# Fitting a minibinder to a YceI-like protein

The binder covers a patch of neighbouring β-strands and two loops on its target, a bacterial lipid/polyisoprenoid-binding YceI-like domain-containing protein. The strands present small side chains beside charged ones. One loop carries a histidine, the other a proline and a tryptophan.

Target sequence: MKKMLLILLVISGLQATAGEYVIDGAHSHVMFKIKHMTISSVMGRFEKFKGSFTFDPKHVDQSTGNVTIEVNSVNTDVGDRDKHLKSPEFFDVAKYPEMIFKSTKVVVKAKNYFQLKGNLTLHGVTQAITLDVEYGGTAVDPWGNTRVAFSATGKLNRKDYGLMWNKLLETGGLLVGEEVTINIEVEAILQK

Starting binder, 64 residues: QWRDLTPEEEEAFARDVLARLTDPAKRAKFEAYVARLRRGDNKQSWRFNYRLYRRNPAAFLRGS

Structure prediction before any mutation:
């Protein structure tokens, strides 16, 4: 009975199991990009985060989720930059050690595409943000875990969070852009 | 961004995992899993697990 049900699920095309999922940080990425010196970009990531969400593919608009990111885990592959980003001039991680996202609404746009709206608290400031999410599928891994995958993109203006540091270049432009592009890859495991 | 693996790529992925799995119980579990995938149309499962492996091979091999 259970074996036949599992085989039928695999044969009939894969739809995710409804339930609570916990983010697998080892297979997930929280990345950002910002303009640097007007002609290039700095790419970075936060290496430590945790979160969970509810997801039901039949009622995607009822999905909810929360993510906490350790800001001290920022990594731009340049040690002095990371140190400055953690300092009181920027993130001020001693005072604001965590970035927190709490979902508020999901708007289905198309099959496998939805907007995830929520409140992002960053640097002690809370602002609404919208992420464009693609559902990337589901599978059972070789170890028996039921997994789902999502890709998300978004944008924010760092000045809306009080992240004001910049430097005027001799060419008349700013050293660091204001718009931050967010790229997220999530793998999550069903908890049942 | 996510494309299906060819049959040749599926087998190369399975061989690479088995070459790195040292625990006989995990090897047997992975072999049984792959045998099940070969018996059906499981392109999504092959692709999903390949991407999982490529993102963090060490974590994949640990099984969590």
């Amino acid at each position: 009975m259970k074996k036949m049900l599992l085989i039928l699920l695999v044969i009939s095309g894969l739809q995710a199991t409804a339930g609570e999922y916990v983010i697998d940080g080892a297979h997930s990425h929280v990345m950002f990009k910002i303009k640097h010196m007007t002609i290039s970009s700095v790419m970075g990531r936060f290496e430590k985060f945790k979160g969970s969400f509810t997801f039901d593919p039949k009622h995607v608009d009822q999905s909810t989720g929360n993510v906490t990111i350790e800001v001290n885990s920022v990594n731009t592959d340049v040690g002095d930059r990371d140190k400055h980003l953690k300092s009181p001039e920027f993130f001020d991680v001693a005072k604001y050690p965590e970035m927190i996202f709490k979902s508020t609404k999901v708007v289905v746009k198309a099959k496998n595409y939805f907007q995830l709206k929520g409140n992002l608290t960053l640097h002690g400031v809370t602002q609404a943000i919208t992420l464009d999410v693609e559902y990337g599928g589901t599978a059972v891994d070789p170890w028996g875990n039921t997994r789902v995958a999502f890709s998300a993109t978004g944008k924010l203006n760092r000045k809306d969070y009080g992240l004001m540091w910049n430097k005027l270049l001799e060419t008349g432009g700013l050293l660091v852009g204001e718009e931050v592009t967010i790229n997220i890859e999530v793998e999550a495991i069903l908890q049942k | 961004q996510w494309r299906d693996l060819t049959p040749e790529e599926e087998e190369a992925f399975a061989r690479d995992v088995l070459a790195r799995l040292t625990d006989p119980a995990k090897r047997a579990k992975f072999e049984a899993y792959v045998a099940r995938l070969r018996r059906g149309d499981n392109k999504q499962s092959w692709r999903f697990n390949y991407r999982l492996y490529r993102r963090n091979p060490a974590a994949f091999l640990r099984g969590s």

All structures and changes in binding described here are computed predictions, not laboratory measurements. Each design adds mutations to the current lead, the best binder so far, which is initially the starting sequence. Mutations are always in the binder, and target residues are identified as such.

## 1. N49D, N56P and G63I

N56, in the loop after helix 3, hydrogen-bonds to target A26 and H27. N49 in helix 3 grazes target A139 through P142, and G63 in the tail brushes target W143 and N145.

The modelled interaction gets much weaker, and the binder cannot be placed reliably. Proline lacks asparagine's amide and restricts the backbone, so it may disrupt the loop's bonds.

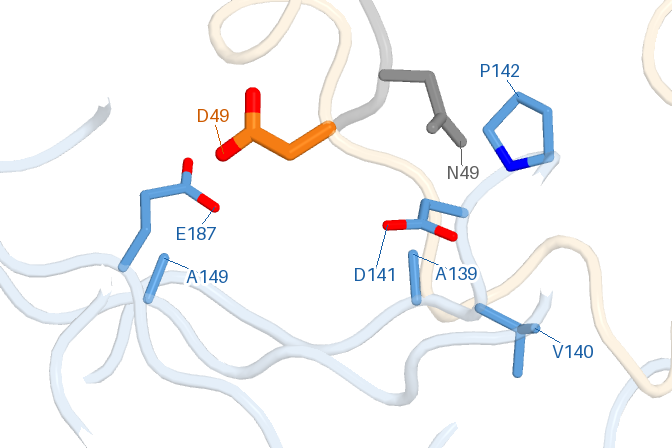
N49D laid onto the earlier pose near target A139 through P142, with the old side chain gray, the new orange and target residues blue. Each close-up shows one of several predicted models, with close polar atoms joined by dashes; a bond that most other predictions lack is treated as absent in the text.

## 2. F48S and A59H

F48 in helix 3 spreads across target G137 through A139, R147 through A149, and E187. A59 in helix 4 lightly touches target A26 and H27.

Predicted affinity is far lower, with no dependable binding geometry. Small, polar serine probably leaves much of this strand surface uncovered, although A59H may also contribute.

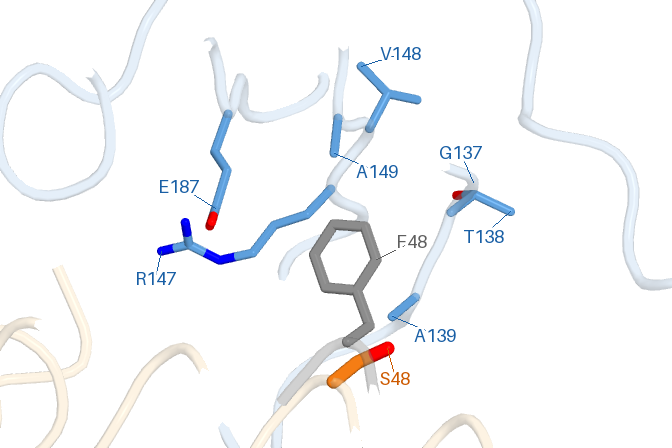
F48S beside target G137 through A139, R147 through A149, and E187.

## 3. K26H and A59D

K26 in helix 2 rests against target W143, while A59 borders target A26 and H27.

The modelled interface deteriorates sharply, leaving the new contacts uncertain. A charge at position 59 may be costly so close to the target loop.

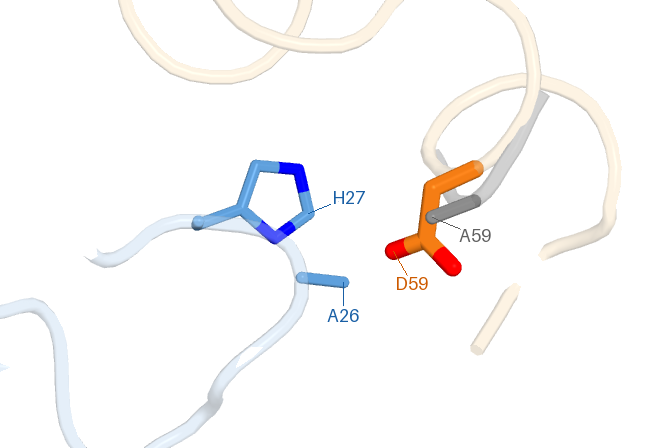
A59D beside target A26 and H27.

## 4. Y33F, N42Y and N56S

Y33 in helix 2 lies along target V140 through P142 and hydrogen-bonds to the V140 backbone. Loop residue N42 has no steady contact, and N56 bonds to target A26 and H27.

Predicted affinity is lower. F33 keeps the packing but has no hydroxyl to donate a bond, and S56 only skims the target loop. Target V140 gains contact with Y42 and a bond from N49, apparently too little compensation.

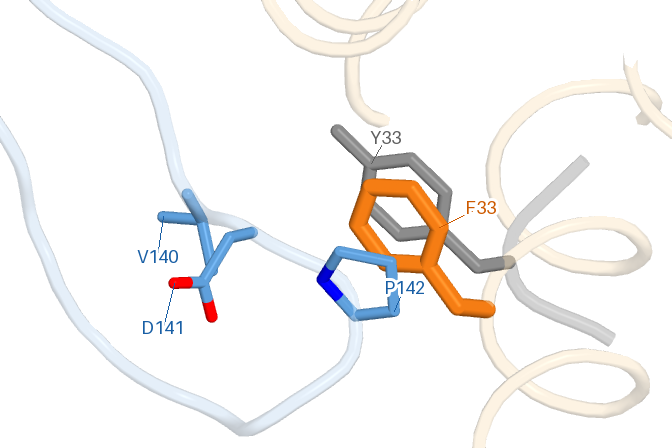
Y33F beside target V140, D141 and P142.

## 5. D41G, F48I and R54K

Neither loop residue D41 nor R54 in helix 3 touches the target steadily, whereas F48 covers its strands.

The modelled interaction gets weaker. I48 retains only target G137 through A139, and the backbones of L52 and N56 lose their bonds to target H27. Although W2 now reaches target E134 and S151, the losses may outweigh that gain. Glycine could also loosen the binder's loop.

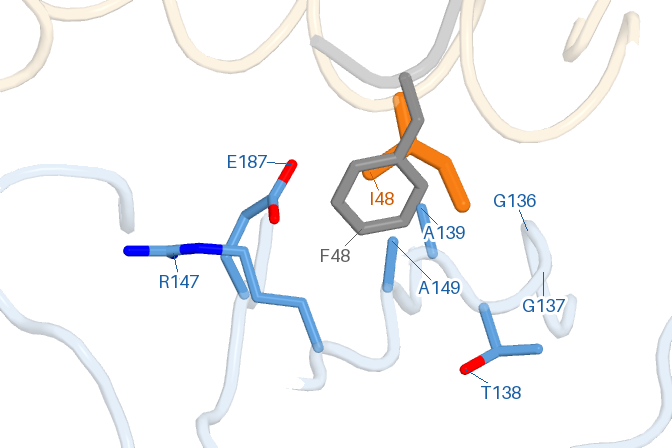
F48I with target G136 through A139, R147, A149 and E187.

## 6. K26L, S45N and N56H

K26 contacts target W143, S45 in helix 3 grazes target A139, and N56 bonds to target A26 and H27.

The result is a much weaker modelled interaction. L26 still meets target W143, and N45 remains peripheral. H56 touches the same loop and bonds to target H29, but loses asparagine's original bonds, suggesting that their particular geometry matters.

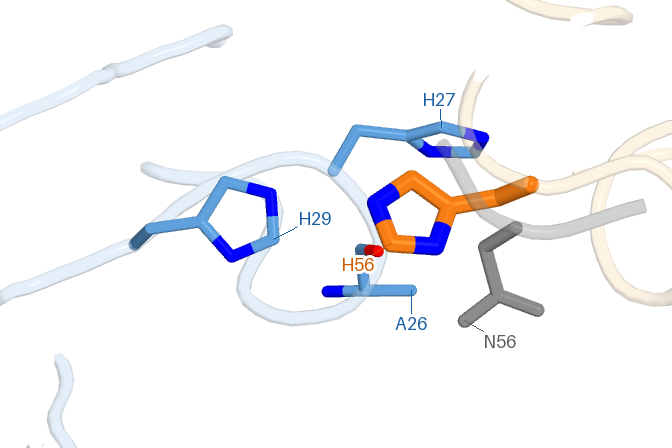
N56H beside target A26, H27 and H29.

## 7. L21V and A59Q

Loop residue L21 leans on target W143, and A59 sits at the edge of target A26 and H27.

Predicted affinity is much lower, and no reliable arrangement emerges. As in designs 2 and 3, a larger residue at position 59 accompanies the loss, hinting at limited room there.

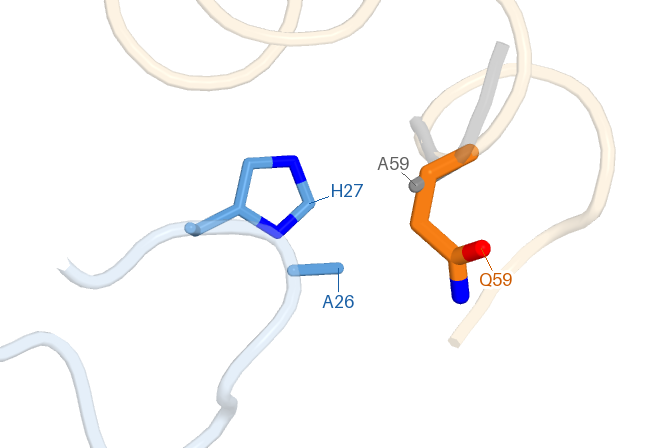
A59Q beside target A26 and H27.

## 8. Y33M and F48Y

Y33 supplies a bond to the backbone of target V140, while F48 lies across the strands.

The modelled interface deteriorates severely, with the binder's position unresolved. Methionine cannot replace tyrosine's bond, and a hydroxyl at position 48 may be hard to accommodate.

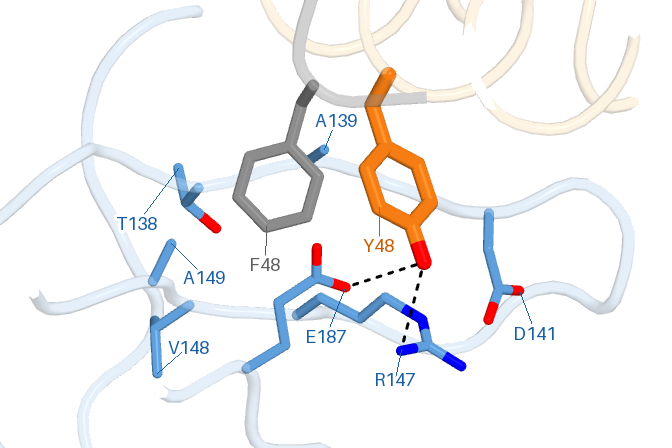
F48Y among target T138, A139, R147, A149 and E187.

## 9. K26L, F48I and R55M

K26 touches target W143, and F48 covers the strands. R55 in helix 3 forms salt bridges with target E185 and E187.

The modelled interaction gets stronger, and this becomes the current lead. M55 trades the salt bridges for packing against target H27, S28, H29 and E185. L26 stays on target W143, and I48 covers target G137 through A139. Elsewhere, W2 engages target E134 and S151, and R47 bonds to the backbone of target G136.

K26L and F48I each appeared in less favorable designs, so methionine's flexible, nonpolar chain is a plausible source of the gain. The accompanying mutations differ, however, so its effect is not isolated.

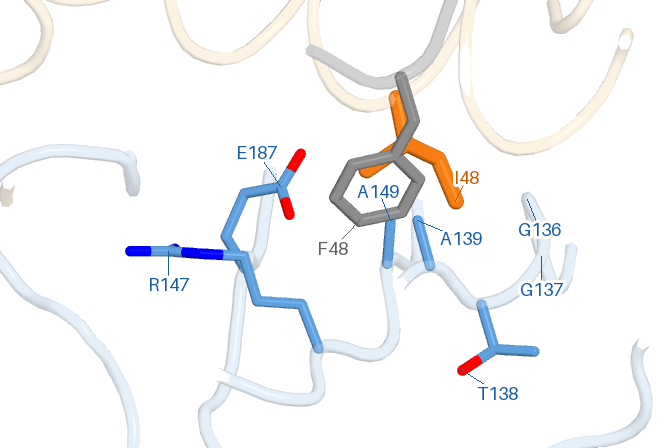
F48I beside target G136 through A139, R147, A149 and E187.

## 10. W2F and L21M

W2, near the N-terminus, contacts target E134, G136 and A149 and hydrogen-bonds to target S151. L21 no longer has a steady partner.

Predicted affinity is higher, and both mutations are carried forward. F2 lies across target E134 through G136 and A149 through S151, while M21 makes no lasting contact. R51 gains bonds to the backbones of target F150 and V186, and I48 reaches target A149. The smaller ring may let its neighbours settle closer to the strands, though M21 could act indirectly.

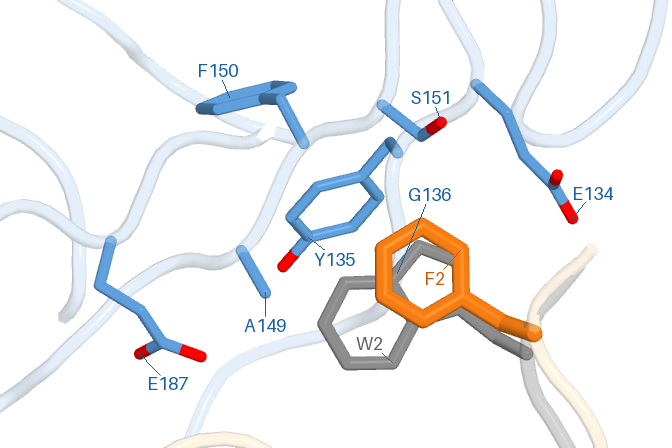
W2F with target E134 through G136 and A149 through S151.

## 11. L52F and F60Q

L52 in helix 3 fits against target H27, R147 and E187. F60 in helix 4 meets target W143.

The modelled interaction gets far weaker, with no trustworthy placement. Phenylalanine may crowd leucine's site, while glutamine gives up an aromatic partner for the target's tryptophan.

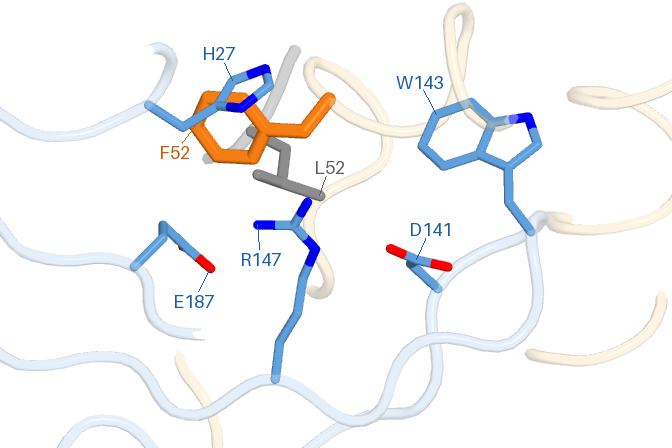
L52F laid onto the earlier pose near target H27, R147 and E187.

## 12. F2Y and I48F

F2 and I48 cover adjoining parts of the strands, both touching target A149.

Predicted affinity is far lower. F48 regains its broad contacts, and Y2 bonds to the backbone of target S151 but packs less widely. R51 loses its bonds to target F150 and V186, possibly because the enlarged side chains displace it.

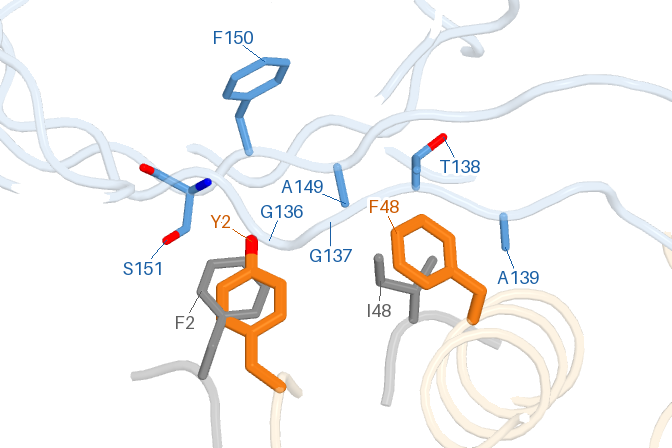
I48F and F2Y beside target G136 through A139 and A149 through S151.

## 13. N56I, A59T and G63W

N56 bonds to the backbone of target A26 and rests on target H27. A59 and G63 make glancing contact with target H27 and W143, respectively.

The modelled interface deteriorates greatly, and its geometry becomes uncertain. Isoleucine's side chain cannot hydrogen-bond, and the other mutations add bulk where there may be little space.

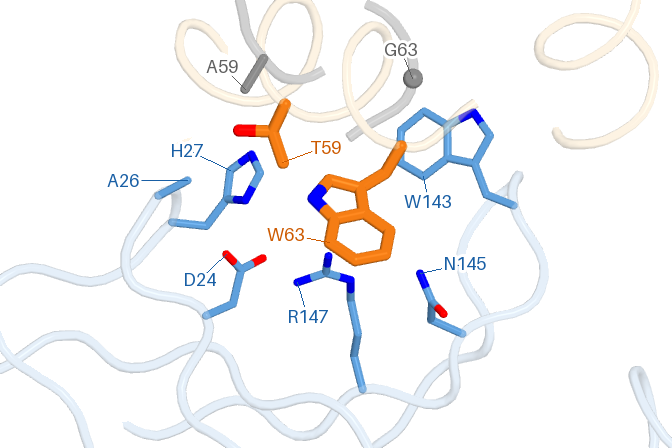
G63W and A59T laid onto the earlier pose near target A26, H27, W143 and N145.

## 14. Y50G and M55R

Y50 in helix 3 has no steady target contact, while M55 covers target H27 through H29 and E185.

Predicted affinity is much lower, and the new contacts cannot be established. Glycine may destabilize the main binding helix, and restoring arginine may sacrifice methionine's packing.

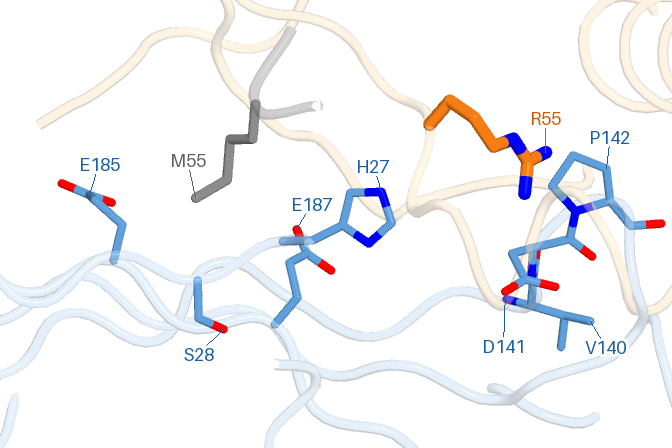
M55R laid onto the earlier pose near target H27, S28, E185 and E187.

## 15. L26P, S45K and G63S

All three positions are peripheral: L26 and G63 brush target W143, and S45 grazes target A139.

The modelled interaction gets much weaker, without a credible bound arrangement. Proline may distort helix 2, and lysine may be too long for position 45.

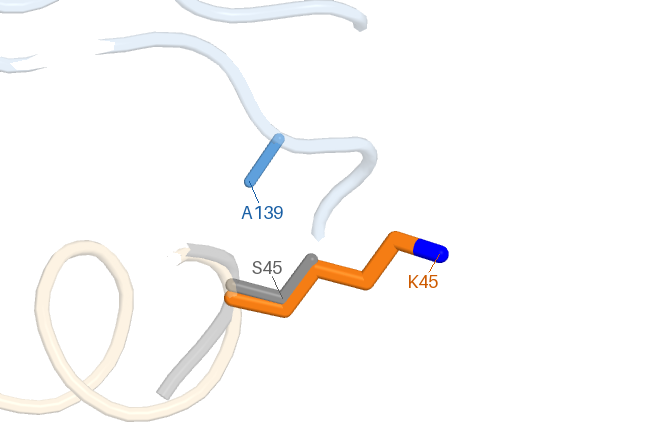
S45K beside target A139.

## 16. R36E and M55E

R36 in helix 2 makes no lasting target contact. M55 lies against target H27 through H29 and E185.

The modelled interface deteriorates. E55 hydrogen-bonds to target H29 but loses methionine's other contacts, and R51 loses its bond to target V186. Repulsion from target E185 and E187 is a likely contributor.

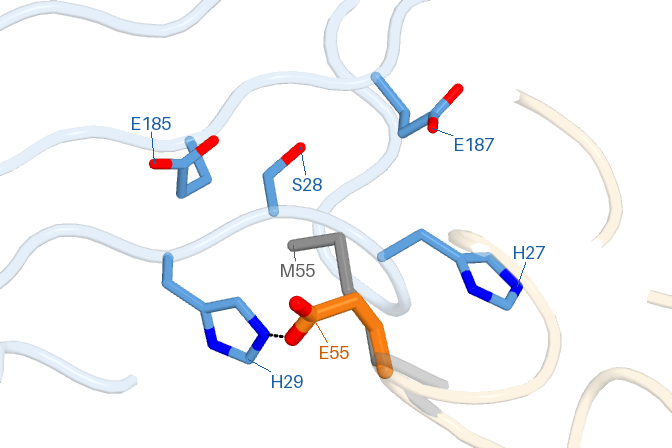
M55E among target H27, S28, H29, E185 and E187.

## 17. Y33W and L37A

Y33 bonds to the backbone of target V140 and lies along V140 through P142. L37, also in helix 2, has no steady target partner.

The modelled interface improves, making this the current lead. W33 keeps the bond and the contact with target P142, while A37 remains off the interface. N49 now bonds to target V140 and touches D141, and F60 reaches target P142. The indole NH can replace tyrosine's hydroxyl as a donor, and alanine may make room for the larger ring.

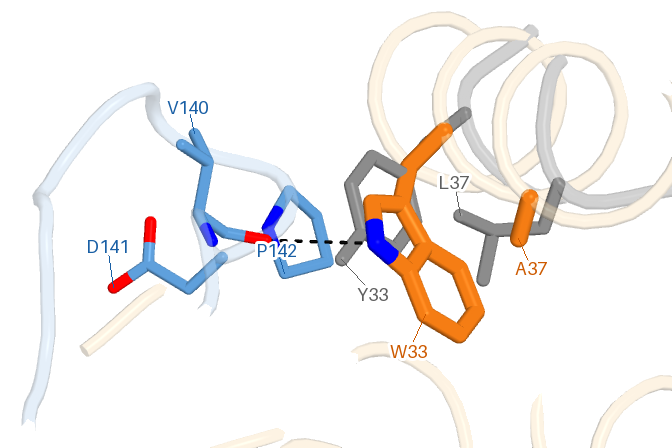
Y33W and L37A with target V140, D141 and P142.

## 18. F2Y, L52A and F60L

F2 covers the strands, L52 contacts target H27, R147 and E187, and F60 spans target P142 and W143.

Predicted affinity is far lower. A52 retains only target H27, and L60 only target W143. Y2 bonds to the backbones of target F150 and S151, while R51 loses its backbone partners, as in design 12. This recurrence suggests that tyrosine's hydroxyl competes with R51, compounding the lost packing.

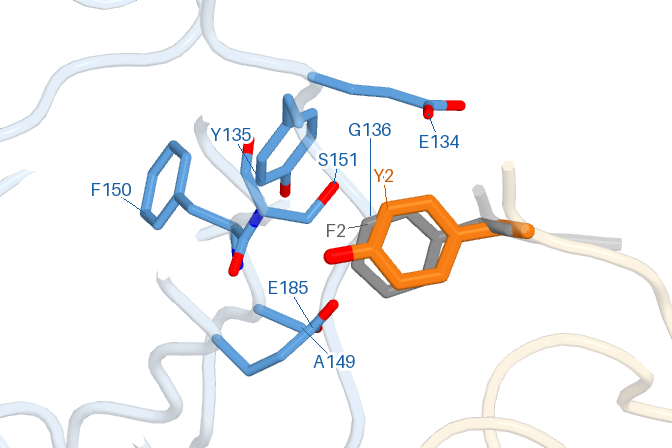
F2Y beside target E134 through G136 and A149 through S151.

## What the target wants from a binder

Design 17 is the best overall, with far higher predicted affinity than the start. It carries W2F, L21M, K26L, Y33W, L37A, F48I and R55M.

Final sequence: QFRDLTPEEEEAFARDVLARMTDPALRAKFEAWVARARRGDNKQSWRINYRLYRMNPAAFLRGS

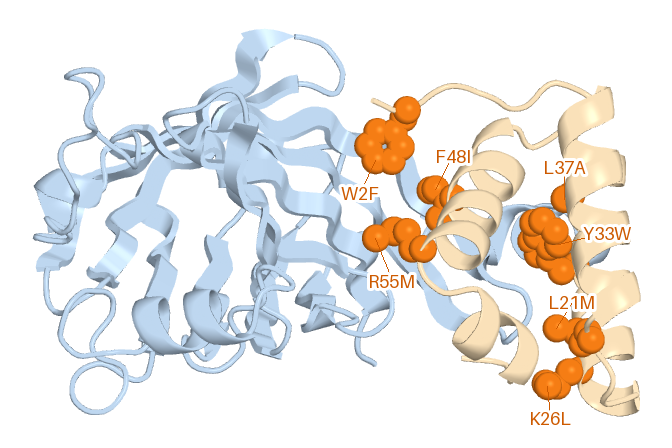
The final complex, with the target pale blue, the binder pale orange and side chains that differ from the start as orange spheres.

Because the mutations come in groups, individual preferences remain inferences. On the strands, the predictions favor nonpolar packing from F2 and I48, surrounded by donors to the target backbone: Q44 to target T138, R47 to target G136, and R51 to target F150 and V186. R51 also pairs with target E185 and E187.

Around target V140 through W143, they favor an aromatic hydrogen-bond donor at position 33, supported by the amide of N49 and the rings of F30 and F60. Around target H27, they favor nonpolar L52 and M55, a hydrogen-bonding asparagine at 56 and a small alanine at 59.

The predictions argue against a hydroxyl on the ring at position 2, a negative charge at 55, trimming the side chains at 52 and 60, and placing proline or glycine within the binding helices.